# Fitting a nanobody to a Pseudomonas DUF1652 protein

The target is a DUF1652 domain-containing protein from Pseudomonas, possibly just one domain of it. The nanobody's site combines a helical face, mixing charged, polar and hydrophobic side chains, with a strand near the target's C-terminus.

Target sequence: MQTYLQAKRILEDSFAPYGCRCTLEADGSMTVQLLAPNSTDVELTVPKIPRQDWNSLRAVARLALELRQTLDLAILQKDRPASAMHQKAS

Starting nanobody: QVQLQESGGGLVQPGGSLRLSCAASGFTFSDNLMNWVRQAPEKGLEWVSAIGGNGRRTYYKDSVKGRFTVSRDNAKNTLYLQMNSLKPEDAAQYYCAKLSYDYYGTELYRGQGTQVTVSS

This is the structural model for those sequences.
Amino acid sequence: MQTYLQAKRILEDSFAPYGCRCTLEADGSMTVQLLAPNSTDVELTVPKIPRQDWNSLRAVARLALELRQTLDLAILQKDRPASAMHQKAS
Amino acid sequence: QVQLQESGGGLVQPGGSLRLSCAASGFTFSDNLMNWVRQAPEKGLEWVSAIGGNGRRTYYKDSVKGRFTVSRDNAKNTLYLQMNSLKPEDAAQYYCAKLSYDYYGTELYRGQGTQVTVSS
Repeated sequence: MQTYLQAKRILEDSFAPYGCRCTLEADGSMTVQLLAPNSTDVELTVPKIPRQDWNSLRAVARLALELRQTLDLAILQKDRPASAMHQKAS
Repeated sequence: QVQLQESGGGLVQPGGSLRLSCAASGFTFSDNLMNWVRQAPEKGLEWVSAIGGNGRRTYYKDSVKGRFTVSRDNAKNTLYLQMNSLKPEDAAQYYCAKLSYDYYGTELYRGQGTQVTVSS
């Protein structure tokens, strides 16, 4: 079982070079903000993440992967095309 | 092999609604974050929305929050985008997309797209 502080630590270490700020809300949900490298500029805010999405190591790992994938696509237009990303049509 | 096929585009007036669908095959749909991206003429690809594999978490570009709703039906391997309160700036070719990370880097898979046109 993961506590909030354990989940926060894992998430905040998961997004280099992007920063990650976690906040526990009064209703027990978590808000995660992903930040531009070495900056306070927010690239992505994900509010109201319920406890079941971070209450185990597996849940936190799945959450981290989803956030990383979403961030990669969300910054696509802001940062110009990502140099390592390839596009394929099905 | 990954196959994605979008449908449901069309012509609507400003303020109108459309529901896009995407049929997916060739991968374990429920294990994958799915995305909607769009491209207007002579512009780059723009991310719109995402939904986690189990459908619980949804993600939206700020300009579409409150107007668009992403959803999925894992029993049908289908991704949806409900678009309400459409604006002229939403007009674009819309694509269903997924990322895959492999040894050679990040791969973006998408279908042929479906056209959304918003005009009075």

All structures and outcomes here are computed predictions, unverified by measurement. Residues are numbered sequentially along each chain, not by an antibody scheme. Each design makes one substitution in the template, the best binder so far.

## The CDR3 and CDR2 loops

Problem: Would Tyr101Lys in CDR3 help or hurt the interaction with the target?

Solution: Neither, really, by prediction. Tyrosine rests against target Gln69 and hydrogen-bonds to Asp72. Lysine finds no stable partner, despite the nearby acid, which suggests these contacts are dispensable.

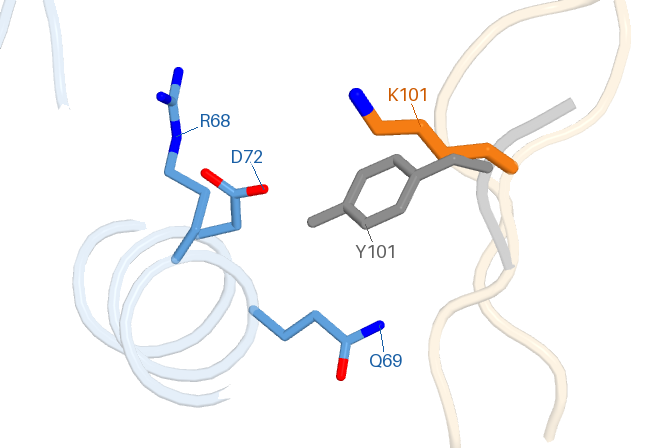
Tyr101Lys beside target Arg68, Gln69 and Asp72, with the old side chain gray, the new one orange and target residues blue. Here and below, any dashes link polar atoms that lie close in one sampled model; the discussion ignores those that don't recur across predictions.

Problem: Would Arg56Asn in CDR2 hurt how this binder sticks to the target?

Solution: No, no real effect is expected. Arginine touches target Gln52 and forms a salt bridge with Asp53. The shorter, neutral asparagine keeps neither contact, so the bridge seems to contribute little.

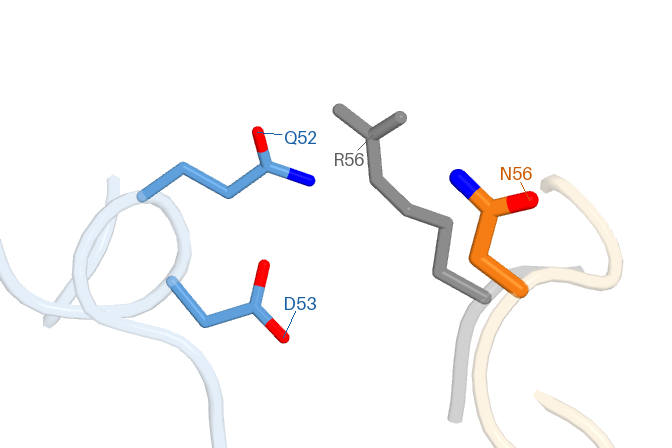
Arg56Asn beside target Gln52 and Asp53.

Problem: Where does Leu99Glu in CDR3 stand relative to the template in binding the target?

Solution: Level with it, as modelled. Leucine's contacts with target Gln69, Leu73 and Met85 vanish, and glutamate brings a like charge close to target Asp72. New contacts elsewhere, including binder Gln39 and Leu45 with target Ala82, may compensate.

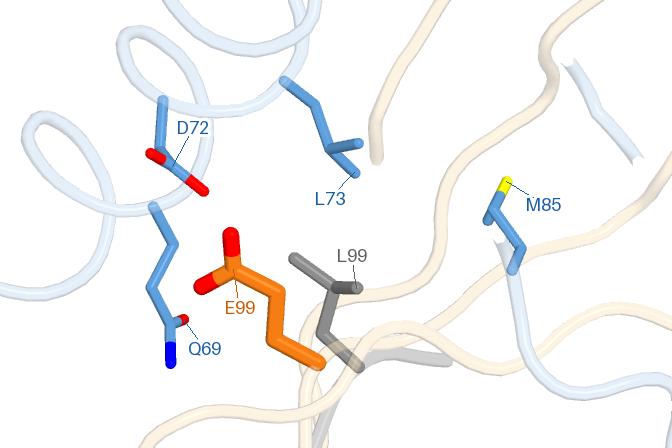
Leu99Glu among target Gln69, Asp72, Leu73 and Met85.

Problem: Would Arg56Gln help or hurt the interaction?

Solution: Neither, the prediction says. Glutamine reaches farther than asparagine, yet it too lets go of target Gln52 and Asp53. A positive charge again appears optional here.

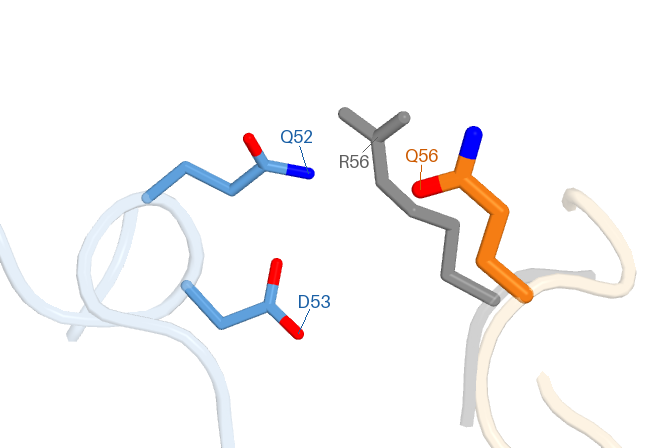
Arg56Gln near target Gln52 and Asp53.

Problem: Would Arg57Lys in CDR2 weaken the binder's hold?

Solution: No, little change is predicted. Lysine preserves arginine's salt bridges to target Asp53 and Glu66 and its contact with Leu63, while also reaching Ile49. Either cation seems to suit this acidic patch.

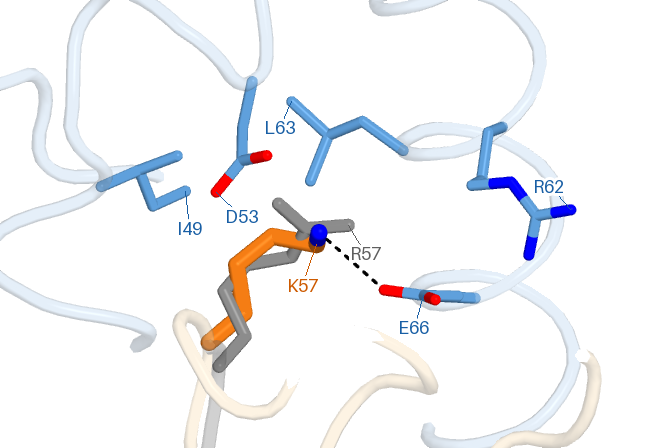
Arg57Lys among target Ile49, Asp53, Arg62, Leu63 and Glu66.

Problem: Where does Arg56Lys stand against the template?

Solution: Level in predicted binding. Lysine retains the charge but loses arginine's hold on target Gln52 and Asp53, further evidence that those contacts matter little.

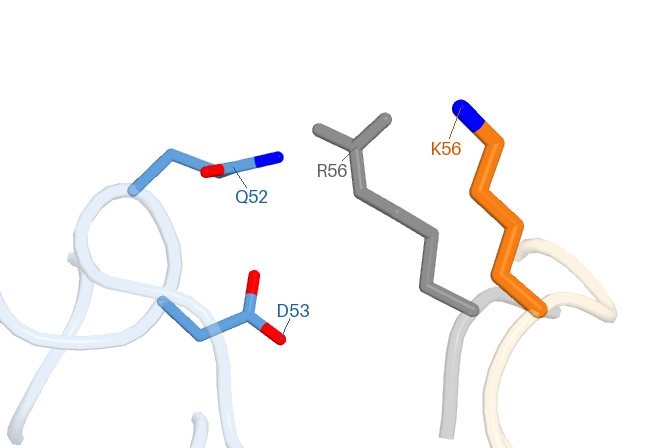
Arg56Lys with target Gln52 and Asp53.

Problem: Would Tyr59Trp in CDR2 help or hurt the interaction?

Solution: It is predicted to hurt badly. Tyrosine lies against target Val46, Leu67 and Thr70 and hydrogen-bonds to Glu66. With tryptophan, the binder cannot be placed reliably. The larger ring, which lacks the hydroxyl, may not fit.

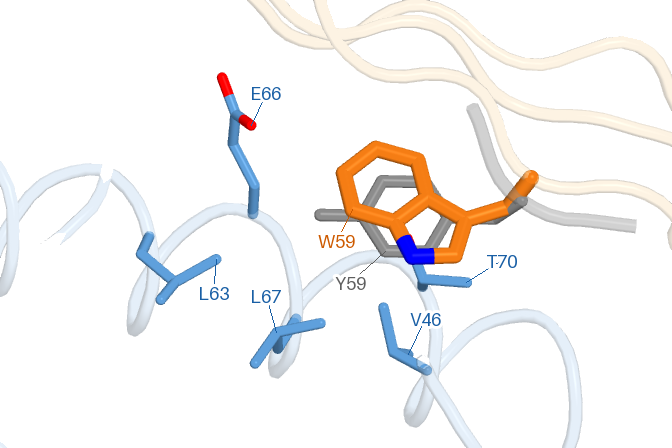
Tyr59Trp among target Val46, Leu63, Glu66, Leu67 and Thr70.

Problem: Would Ala50Arg in CDR2 hurt how the binder sticks?

Solution: Yes, a large loss is predicted. Alanine only grazes target Thr70, and arginine yields no trustworthy arrangement of the complex. There is probably too little room for a long, charged side chain.

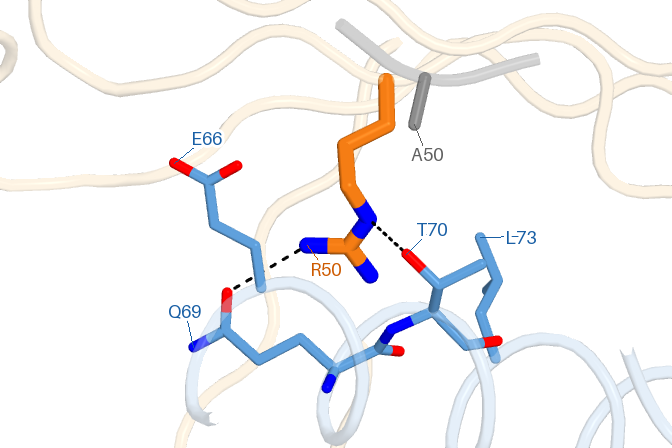
Ala50Arg near target Glu66, Gln69, Thr70 and Leu73.

Problem: How does Tyr101Met compare with the template in binding?

Solution: It is computed to be level. Methionine gives up tyrosine's contact with target Gln69 and hydrogen bond to Asp72. As with lysine, the interface apparently manages without them.

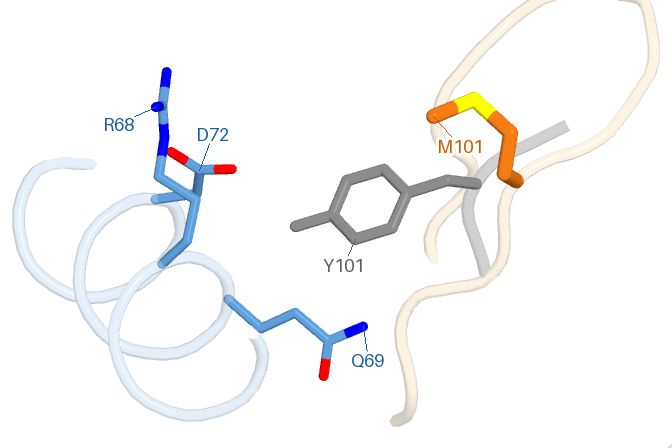
Tyr101Met beside target Arg68, Gln69 and Asp72.

## Around the target's helix and terminal strand

Problem: Would Gly105Met in CDR3 help or hurt the interaction?

Solution: Neither, as modelled. Glycine has no lasting contact with the target and methionine gains none, so the added hydrophobic surface seems to go unused.

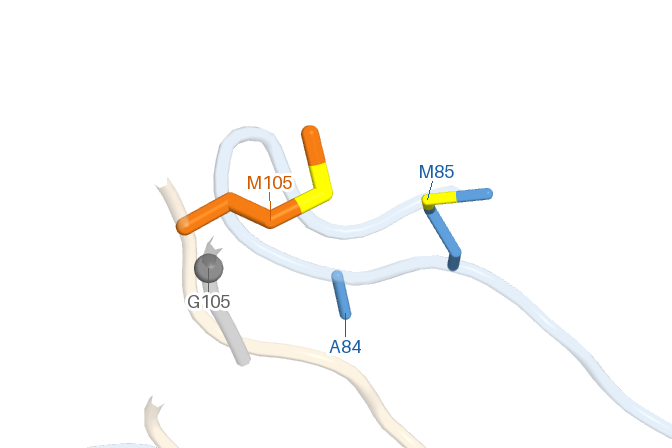
Gly105Met near target Ala84 and Met85.

Problem: Would Asn35Tyr in CDR1 hurt the binder's grip?

Solution: Yes, it is predicted to hurt. Asparagine sits against target Leu73, whereas tyrosine leaves the binder's placement uncertain. The ring may crowd the helix.

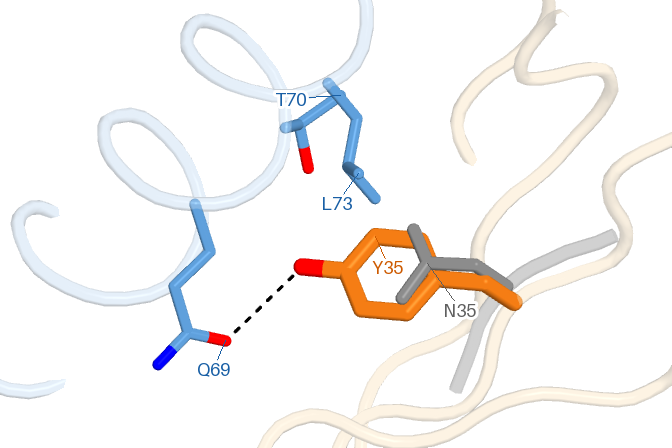
Asn35Tyr beside target Gln69, Thr70 and Leu73.

Problem: Where does Glu107Tyr in CDR3 stand relative to the template, which is still the starting nanobody?

Solution: Ahead in predicted binding, and it becomes the new template. Glutamate hydrogen-bonds to target His86 and forms a salt bridge with Lys88. Tyrosine loses those bonds but still lies against both residues. Its broad ring plausibly makes a better surface for the histidine ring and lysine's hydrocarbon stem.

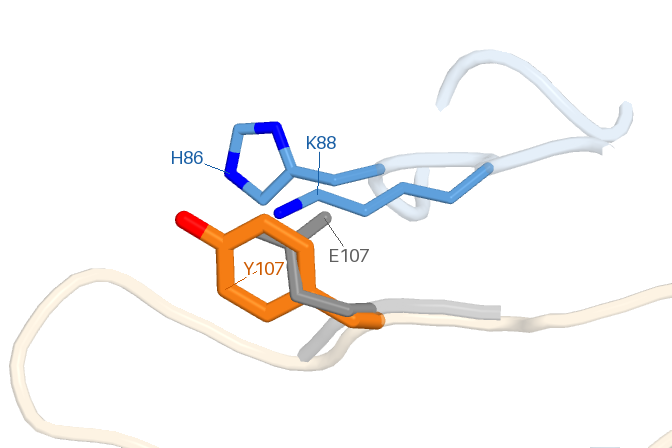
Glu107Tyr beside target His86 and Lys88.

Problem: Would Leu108Tyr in CDR3 help or hurt the interaction?

Solution: It is expected to hurt greatly. Leucine contacts target Met85 and Gln87 while its backbone hydrogen-bonds to those of His86 and Lys88. Tyrosine touches target Leu73 and Met85, and the backbone bonds disappear. Accommodating the ring may pull the paired strands apart.

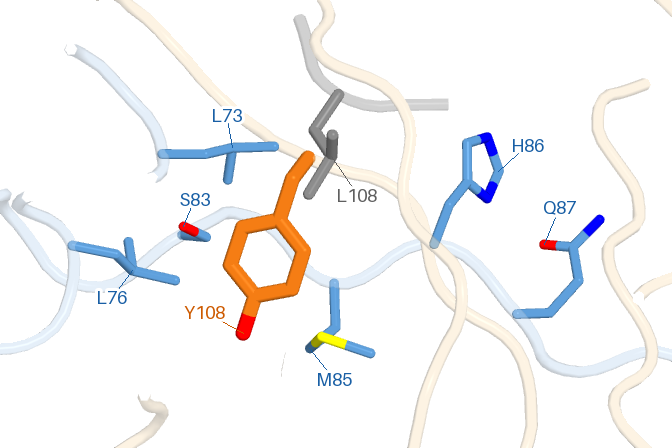
Leu108Tyr among target Leu73, Leu76, Ser83, Met85, His86 and Gln87.

Problem: Would Leu33Asn in CDR1 hurt how the binder sticks?

Solution: No, it is actually predicted to help, and it joins Glu107Tyr in the template. Asparagine keeps leucine's contacts with target Glu66 and Gln69, adding hydrogen bonds to Thr70 and the Glu66 backbone. An amide seems better matched to this polar stretch. Elsewhere, binder Asp31 gains a salt bridge to target Arg62 and binder Asn54 a hydrogen bond to target Asp53, though some packing is lost.

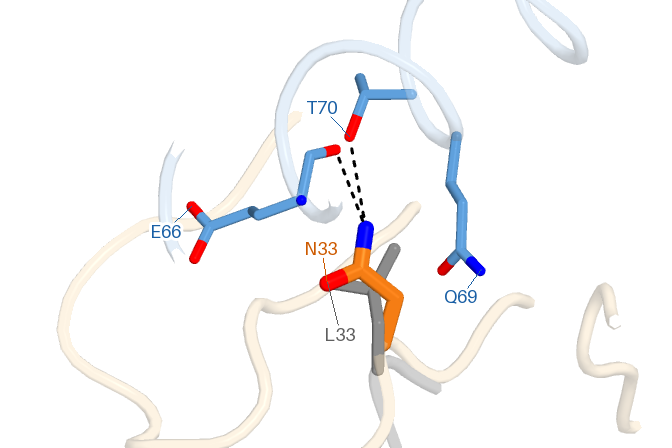
Leu33Asn beside target Glu66, Gln69 and Thr70.

Problem: Where does Gly53Ser in CDR2 stand against the template?

Solution: Ahead, by prediction, so it is carried forward. Serine, like glycine, only brushes target Glu66. Binder Asn33 trades its hydrogen bonds for one to target Gln69, and binder Arg110 gains contact with target Ala89. These shifts do not clearly explain the gain.

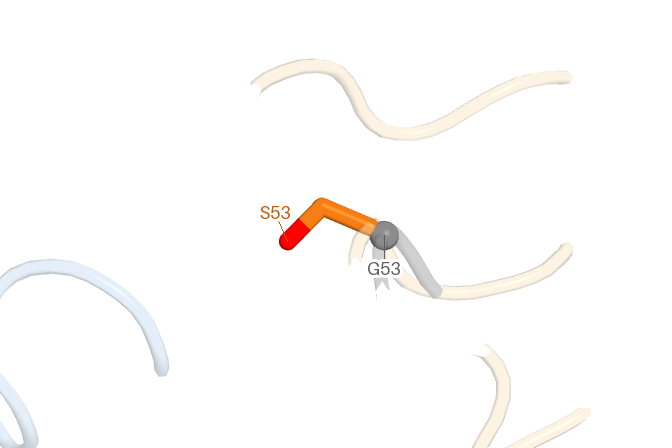
Gly53Ser, with no target residue close enough to be drawn.

Problem: Would Leu108His help or hurt the interaction?

Solution: Hurt, and severely, in the prediction. Histidine retains the contact with target Met85 and the backbone bond to His86 but loses the one to Lys88, while contacts shift around binder CDR2. As with tyrosine, a ring here appears to disturb strand pairing.

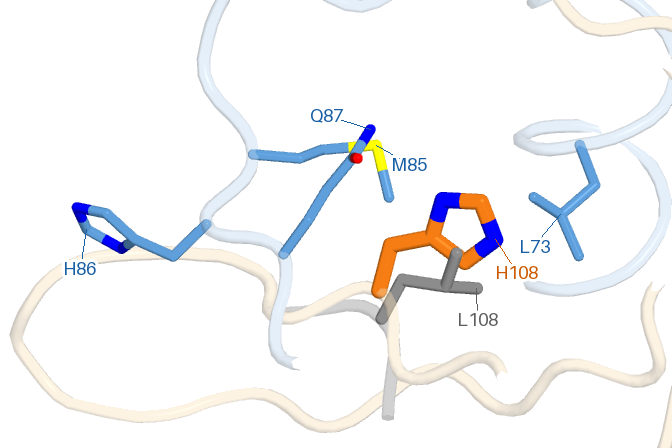
Leu108His among target Leu73, Met85, His86 and Gln87.

## The whole interface

The best design combines Leu33Asn, Gly53Ser and Glu107Tyr. Its predicted binding is far better than the starting nanobody's, and its interface is modelled with confidence.

Final nanobody: QVQLQESGGGLVQPGGSLRLSCAASGFTFSDNNMNWVRQAPEKGLEWVSAIGSNGRRTYYKDSVKGRFTVSRDNAKNTLYLQMNSLKPEDAAQYYCAKLSYDYYGTYLYRGQGTQVTVSS

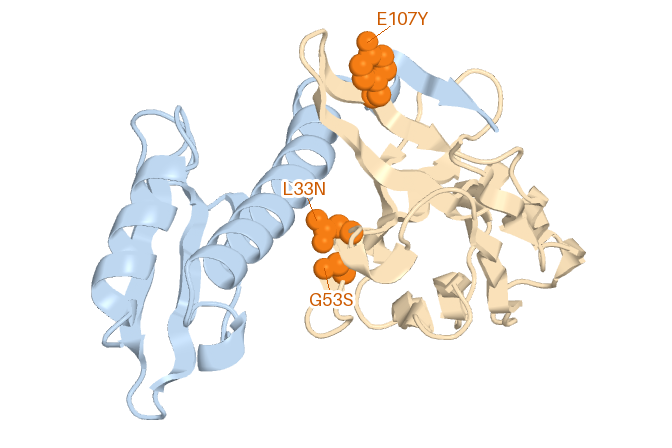
The final complex, with the target pale blue, the binder pale orange and the side chains changed by Leu33Asn, Gly53Ser and Glu107Tyr as orange spheres.

Along the terminal strand, the predictions favor backbone pairing of binder Thr106, Leu108 and Arg110 with target His86, Lys88 and Ser90. They prefer aliphatic leucine at binder position 108 and aromatic tyrosine over glutamate at 107.

On the helical face, they favor a binder with a small amide at 33, serine at 53 and tyrosine at 59. Either arginine or lysine serves at 57, facing target Asp53 and Glu66. Binder positions 56, 99, 101 and 105 tolerate the substitutions tried, without benefit.

What the predictions disfavor is added bulk at several binder positions facing the target: tyrosine at 35, arginine at 50, tryptophan at 59, and tyrosine or histidine at 108.